Substitutions in a nanobody designed against SoxS

The starting design was a 115-residue nanobody with no reliably predicted position on its target, SoxS, the superoxide response transcriptional regulator of Enterobacteriaceae. All structures and binding changes here came from computational assessment of predicted interfaces, not from measurement.

Target sequence: MSHREIIQTLIEWIDEHIEQPLNIDIVAKKSGYSKWYLQRMFRTVMHQTLGDYIRQRRLLLAAEALRTTQRPIFDIAMDLGYVSQQTFSRVFRREFDRTPTAYRHQISA

Starting design: QLQLVESGGGLVQAGGSMRLSCAASRNIAYPNVGWHRQAPGKQRELVAKIFIIGIIYADSVKGRFTISRDNTKNTVYLQMNSLKVEDTAVYYCAARESGSDEEYWGQGTQVTVSS

The two are predicted to dock like this:
């Protein structure tokens, strides 16, 4: 199985489990490769770190949840694996120029 | 030091089109690249951003603006169609390298849409 095939299979698994605790240790255990080797393969195939992939996937899911649901922001943050709403809000603001609350309000206005 | 240089701004009539460019001063990976804008007296807002797995647009520009990238030229573009007076702003390019918290910003390019 090529590196590309291995990483594509892992991405499919990551996407199916994106709302669960995920970090490099968990993904490495699933893959059966060392963290170093997995990260090297991922960088080679995706041109990005695994952590960056997971973070951005979660941010896109968060933005969609903010647009399409009325779920409490705390619940969105916890379901996407953030350690706190404060951490989620800081990361979200960095990427979207708005807090999650402001982002949701501006869309509905 | 990485430098981002925007170009392509200027004066355009409402309904017109314009393409902005953002060139990097050296070859880097740009997994997170986006365009932001700030109108006079308003808070800066995200216009469009390229993520690893997708692209997002502000609702106000969906269907009118398109972000794209040419990795061979280390350049990111913003194609702006059907321009409106409310699109008048300074447009900034921003980038962050994979695995880094450092964010790089250009000095901005003025876009003025006249009625």
């Amino acid at each position: 199985m090529s590196h590309r095939e291995i990483i594509q299979t892992l991405i499919e698994w990551i996407d199916e489990h994106i709302e669960q605790p995920l970090n490099i240790d968990i993904v490495a255990k699933k893959s059966g490769y060392s963290k170093w080797y997995l990260q090297r393969m991922f960088r080679t195939v995706m041109h990005q770190t695994l952590g960056d992939y997971i973070r951005q996937r979660r941010l896109l899911l968060a933005a969609e949840a903010l647009r399409t649901t009325q779920r409490p922001i705390f619940d969105i943050a916890m379901d996407l694996g953030y350690v706190s709403q404060q951490t989620f809000s800081r990361v979200f603001r960095r990427e979207f120029d708005r807090t999650p609350t402001a982002y949701r309000h501006q869309i509905s206005a | 030091q990485l430098q981002l240089v925007e170009s392509g701004g200027g004066l355009v009539q409402a309904g017109g089109s314009m393409r902005l460019s953002c060139a990097a001063s050296r070859n880097i990976a740009y997994p997170n690249v986006g365009w932001h804008r700030q109108a006079p007296g308003k808070q800066r807002e995200l216009v469009a951003k390229i993520f690893i797995i997708g692209i997002i647009y502000a609702d106000s520009v969906k269907g009118r603006f398109t972000i794209s990238r040419d990795n061979t030229k280390n350049t990111v573009y913003l194609q702006m169609n059907s321009l409106k007076v409310e699109d008048t702003a300074v447009y900034y390019c921003a980038a962050r390298e994979s695995g880094s918290d450092e964010e790089y910003w250009g000095q901005g390019t003025q876009v003025t849409v006249s009625s």

Numbering runs sequentially along each chain, not by an antibody scheme. Residues belong to the binder unless labelled as target or SoxS residues.

I52Q, in CDR2, improved the modelled interface. The nanobody now took a defined position, with Gln52 lying against target Gln48 and its backbone hydrogen-bonding to target Gln56. An amide probably suited these polar neighbours better than a branched hydrocarbon. This design became the running best.

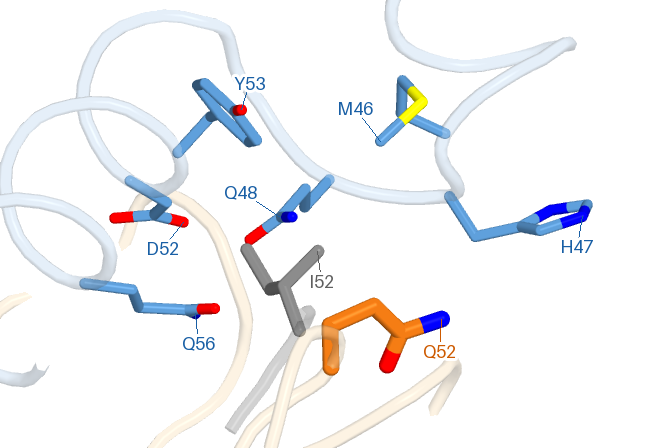
I52Q, with the old side chain gray, the new one orange, and target residues including Gln48 and Gln56 blue. Here and below, any dashes link polar atoms that lie close in one sampled model; the text counts only contacts that most of the models share.

I53D in CDR2 with G99H in CDR3 gave a far poorer predicted binder, which could not be placed reliably. Ile53 had nestled among target Tyr53, Gln56, Arg57 and Leu60, while the Gly99 backbone hydrogen-bonded to target Asp52. Either burying a charge or crowding the glycine site could have been responsible. Neither substitution was kept.

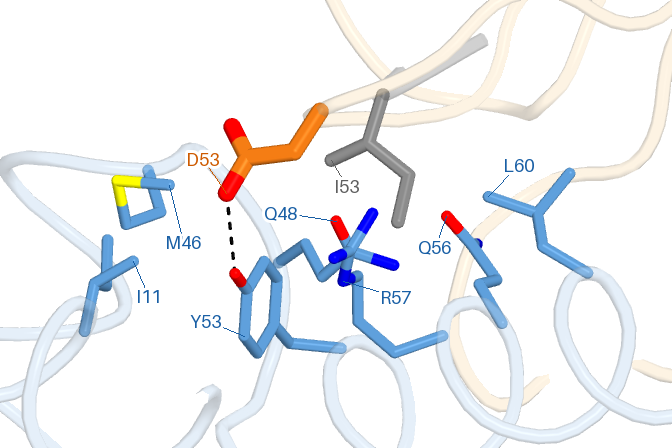
I53D beside target Tyr53, Gln56, Arg57 and Leu60.

The CDR3 pair S98R and G99N was predicted to destabilize the complex greatly and was dropped. No dependable arrangement remained. Ser98 had touched target Gln48 and hydrogen-bonded to target Asp52 and the target Thr49 backbone. Arginine may have been too long for that niche, although asparagine could also have disturbed the Gly99 backbone bond.

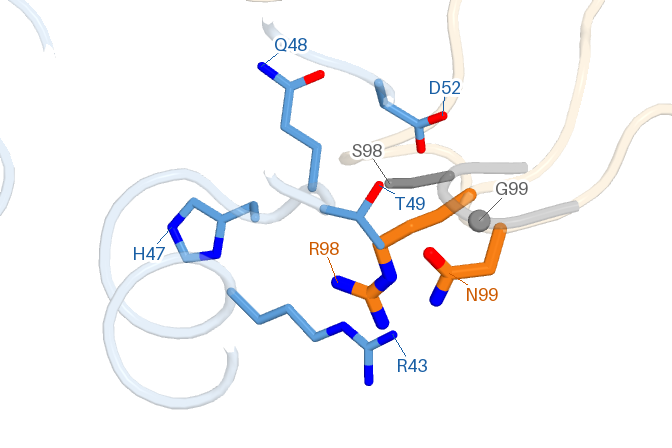
S98R and G99N near target Gln48, Thr49 and Asp52.

With Y30N in CDR1 and S98R together, the modelled interface deteriorated sharply, and the running best stood. Tyr30 had rested on target His47, but the nanobody's position was again uncertain. Suspicion fell on the shared Arg98, though it was not tested alone.

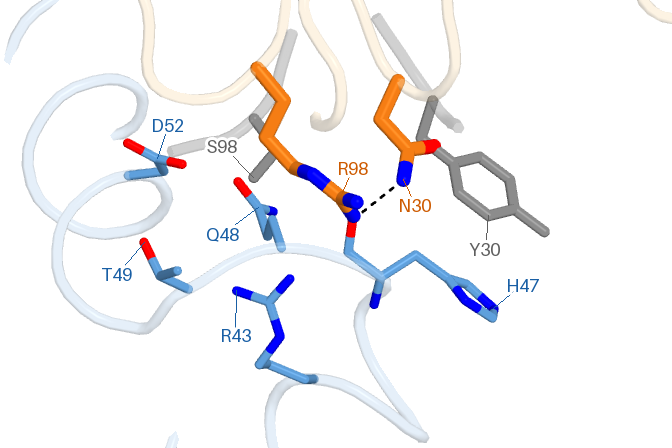
Y30N and S98R near target His47, Thr49 and Asp52.

I56V, in CDR2, left the modelled interface about as good as before and was not adopted. Ile56 had reached both Leu60 and Phe96 of SoxS, whereas the shorter valine reached only the phenylalanine. Lys49 also stopped packing against target Glu95, but a new hydrogen bond from Gln52 to target Gln48 may have compensated.

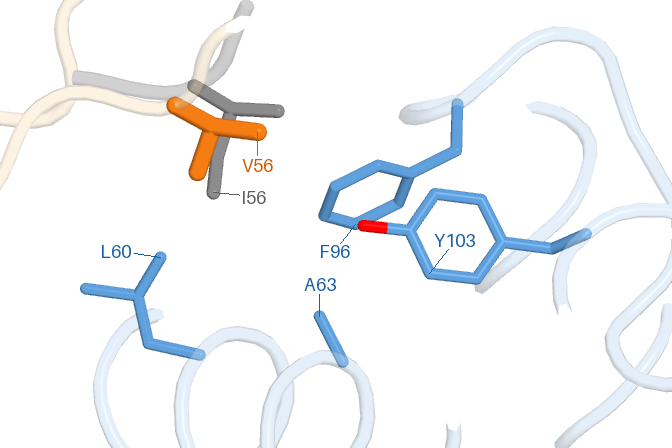
I56V beside target Leu60 and Phe96.

I53P was predicted to stabilize the complex and was carried forward. Proline kept isoleucine's contacts with target Tyr53, Arg57 and Leu60 but gave up target Gln56. Elsewhere, Asp59 gained a salt bridge to target Arg67. The ring may have stiffened CDR2 in a useful shape while still supplying a nonpolar surface.

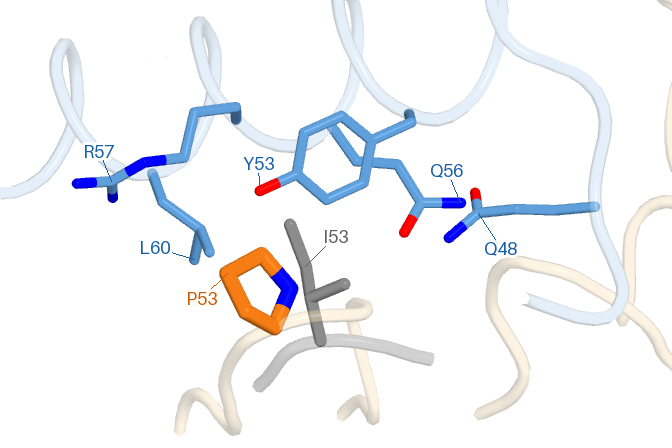
I53P against target Tyr53, Arg57 and Leu60.

I56T made a poorer predicted binder, so isoleucine stayed. Like valine, threonine held target Phe96 and lost target Leu60. Since the similarly sized valine had been tolerated in the preceding background, the likelier cost was a hydroxyl placed on a hydrophobic patch.

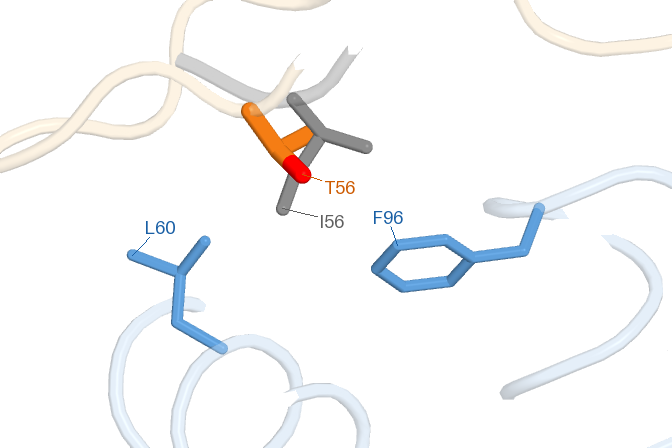
I56T next to target Leu60 and Phe96.

The modelled interface deteriorated when N32H in CDR1 was combined with Q52T, and both were discarded. Asn32 had hydrogen-bonded to target Glu95, while histidine bonded to target Asp52 and Gln56 instead. Thr52 preserved the backbone bond to target Gln56. In the framework, Leu46 gained contact with target Asp97, but His36 and Arg44 lost their polar links to it, and Arg44 its backbone bond to target Arg98. Those losses may have outweighed the gains.

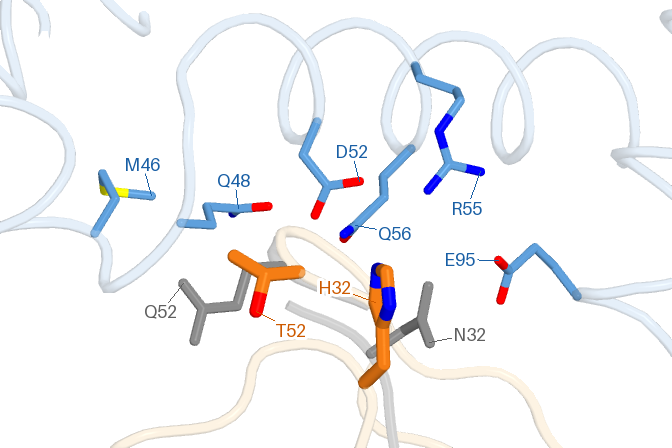
N32H and Q52T among target Asp52, Gln56 and Glu95.

K49H, in CDR2, was predicted to destabilize the complex severely and was rejected. Lys49 had formed a salt bridge with target Glu95, and with histidine the nanobody had no settled placement. Shorter and mostly uncharged, histidine probably could not sustain that pairing.

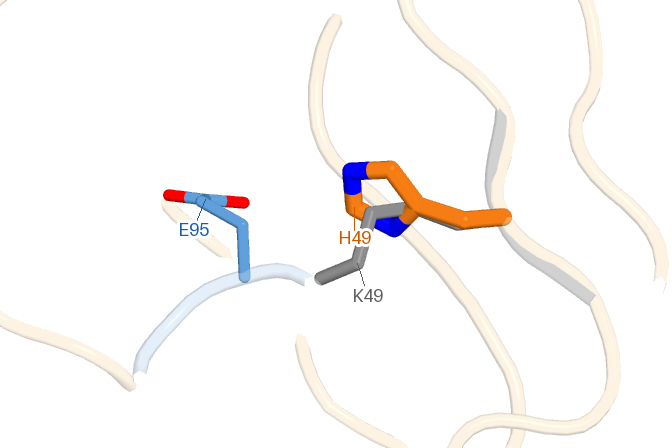
K49H laid onto the earlier design's pose, beside target Glu95.

P53F with the CDR3 substitution D101A produced a much poorer predicted binder, with no clear docking position, and was set aside. Phenylalanine may have overfilled the space proline occupied by target Tyr53, Arg57 and Leu60, while alanine removed the Asp101 salt bridge to target Arg94. The two effects could not be separated.

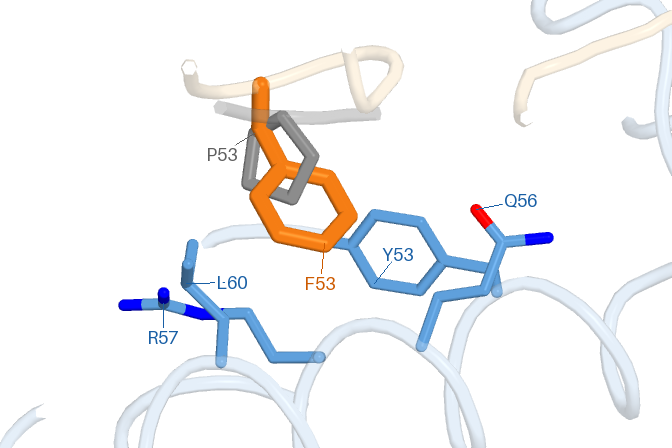
P53F near target Tyr53, Arg57 and Leu60.

F51M in CDR2 and E103D in CDR3 together improved the modelled interface, and both entered the running best. Flexible Met51 retained phenylalanine's packing with target Gln56, Leu59 and Leu60, though not target Phe96. Glu103 had only grazed target Arg94, whereas the shorter Asp103 formed a salt bridge with it, and Asp101 added a backbone hydrogen bond there. Gln52 traded its bond to target Gln56 for packing against target Met46 and a hydrogen bond to that residue's backbone. A like-charge approach between Arg96 and target Arg55 also disappeared. Neither substitution could be credited alone.

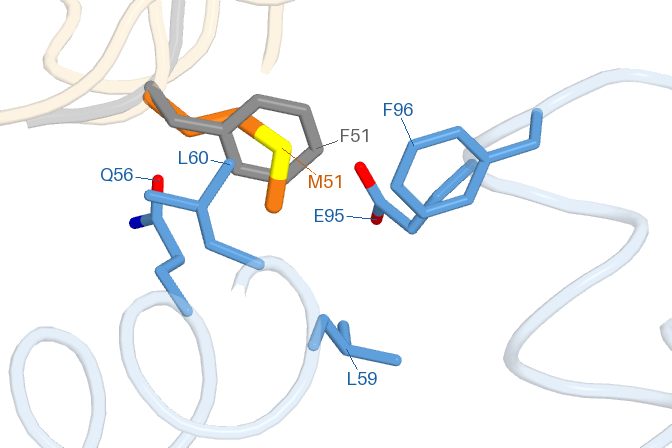
F51M among target Gln56, Leu59, Leu60 and Phe96.

Combining K49T and I56T made the modelled interface deteriorate badly, so neither was retained. Thr49 merely brushed target Glu95, where lysine had packed and paired its charge. Thr56 again lost target Leu60, and Met51 shifted from target Leu59 to target Glu95. The missing salt bridge plausibly added to the cost already seen for I56T.

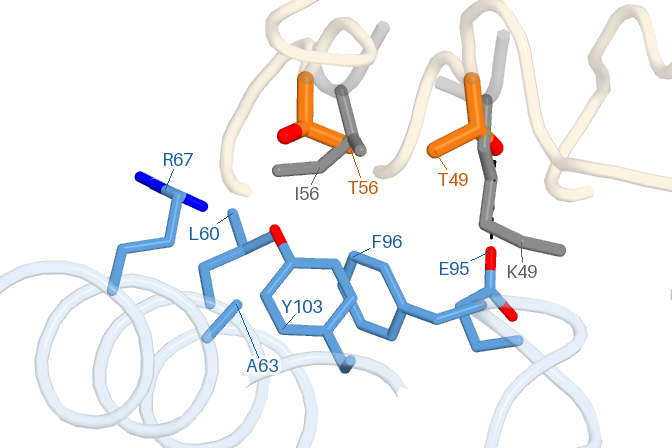
K49T and I56T near target Leu60, Glu95 and Phe96.

P31L in CDR1 with R96Y in CDR3 was a far poorer predicted binder and went no further. Pro31 had leaned on target Gln48, but leucine found no lasting partner. Tyr96 relieved a like-charge approach to target Arg94, yet replaced a salt bridge to target Glu95 with a hydrogen bond. Despite new hydrogen bonds elsewhere, Asn32 lost its bond to that glutamate, Lys49 its packing there, and Met51 its contact with target Leu59.

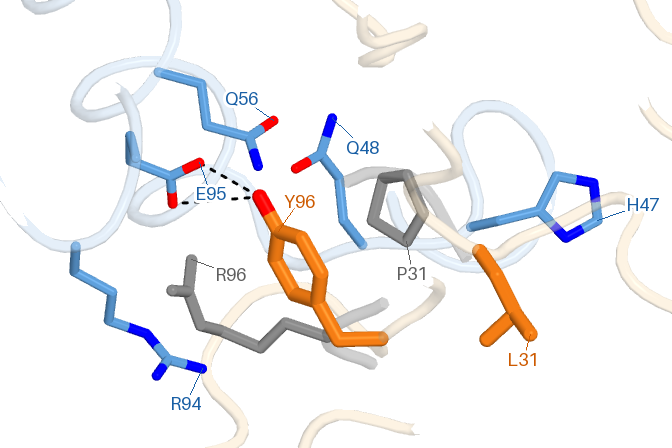
P31L and R96Y near target Gln48, Arg94 and Glu95.

P31N alone was predicted to destabilize the complex, and proline stayed. Asparagine lost the contact with target Gln48, and the same losses recurred at Asn32, Lys49 and Met51, although Tyr30 and Lys49 gained hydrogen bonds. Proline seemed to organize contacts beyond its own.

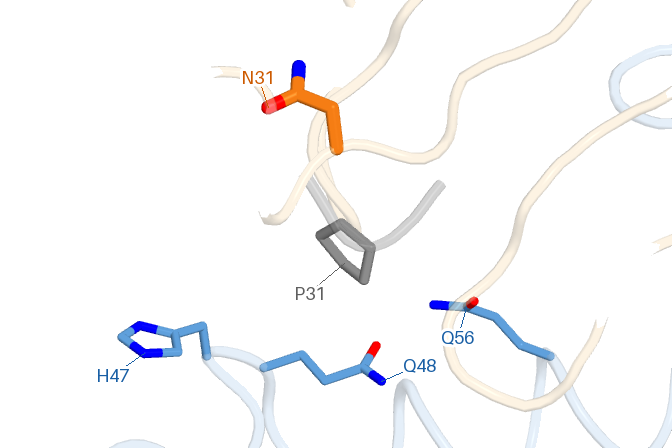
P31N beside target His47, Gln48 and Gln56.

A29V, in CDR1, gave an essentially equivalent predicted binder and was not taken up. Both side chains sat against target His47. Neither the extra bulk nor a new hydrogen bond from Asn32 to target Gln56 brought a clear benefit.

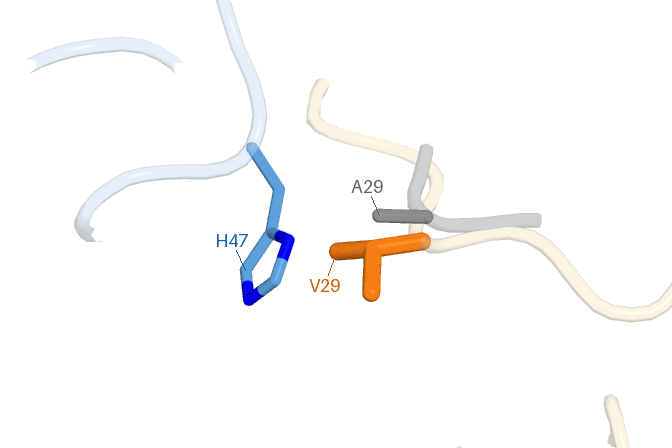
A29V against target His47.

With P31E, the modelled interface deteriorated steeply, leaving the running best in place. Glutamate made no persistent contact, and the Asn32 bond and the Lys49 and Met51 packing were lost as before. This again suggested that proline shaped CDR1. The contacts did not explain why glutamate fared worse than asparagine.

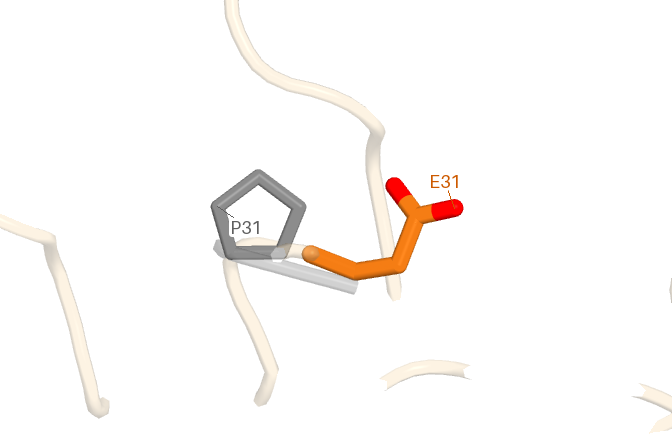
P31E, with the old binder laid onto the new pose and no target residue near enough to draw.

Q52L yielded a poorer predicted binder and was not kept. Leucine could not reproduce glutamine's hydrogen bond to the target Met46 backbone and only skimmed the surrounding surface. Together with the original isoleucine, this suggested that the site preferred a polar side chain.

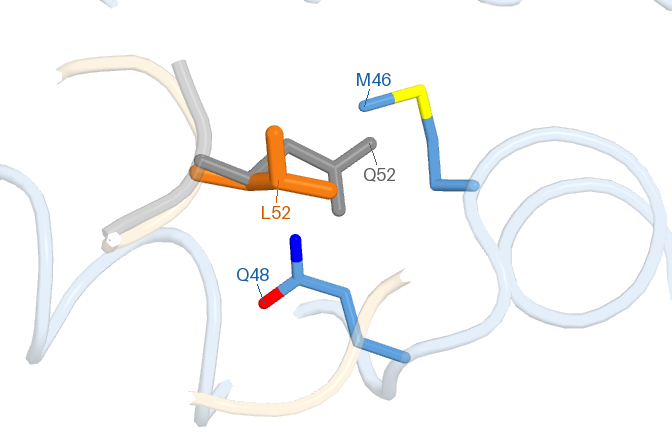
Q52L near target Met46 and Gln48.

G54A, in CDR2, was predicted neither to stabilize nor to destabilize the complex appreciably, so glycine remained. The added methyl firmed up a marginal contact with target Leu60. That gain was perhaps cancelled as Lys49, Gln52 and Pro53 lost packing with target Glu95, Met46 and Arg57, respectively.

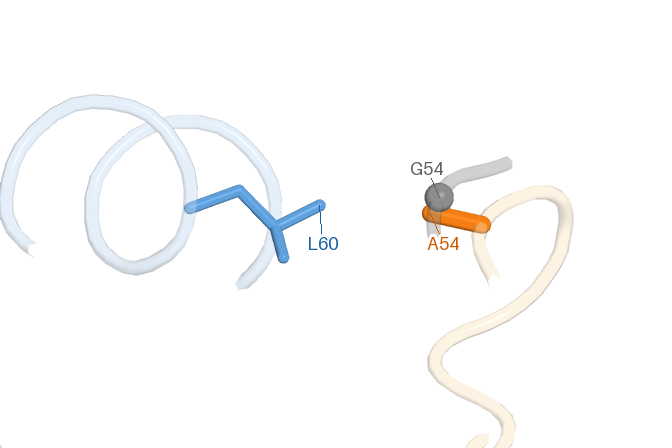
G54A beside target Leu60.

The best design overall carried F51M, I52Q, I53P and E103D. It was a far better predicted binder than the start, although confidence in its modelled interface was only moderate.

Final design: QLQLVESGGGLVQAGGSMRLSCAASRNIAYPNVGWHRQAPGKQRELVAKIMQPGIIYADSVKGRFTISRDNTKNTVYLQMNSLKVEDTAVYYCAARESGSDEDYWGQGTQVTVSS

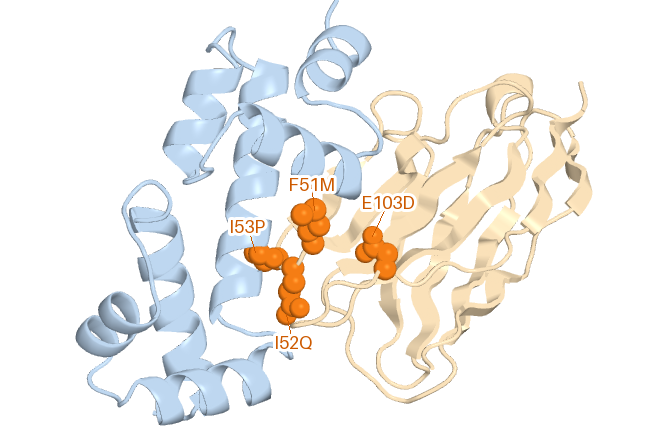
The whole final complex, with SoxS pale blue, the nanobody pale orange, and side chains that differ from the start as orange spheres.

The predictions favored a nonpolar CDR2 surface against the SoxS helices, with Met51, compact Pro53 and Ile56 covering target Tyr53, Leu59, Leu60 and Phe96, and a hydrogen-bonding glutamine at position 52. They also favored complementary charges: Lys49 and Arg96 at target Glu95, Asp103 at target Arg94, and framework Arg44 at target Asp97, though only Lys49 was tested alone. Proline was preferred at position 31, and small Ser98 and Gly99 supplied hydrogen bonds to target Asp52.

The predictions disfavored replacing Pro31 or Lys49, putting a hydrophobic side chain at 52, or putting a polar one at 56. Charge or aromatic bulk at 53 and larger residues at 98 and 99 also looked unfavorable, but only in paired substitutions. Small nonpolar changes at 29, 54 and 56 were tolerated without predicted gain.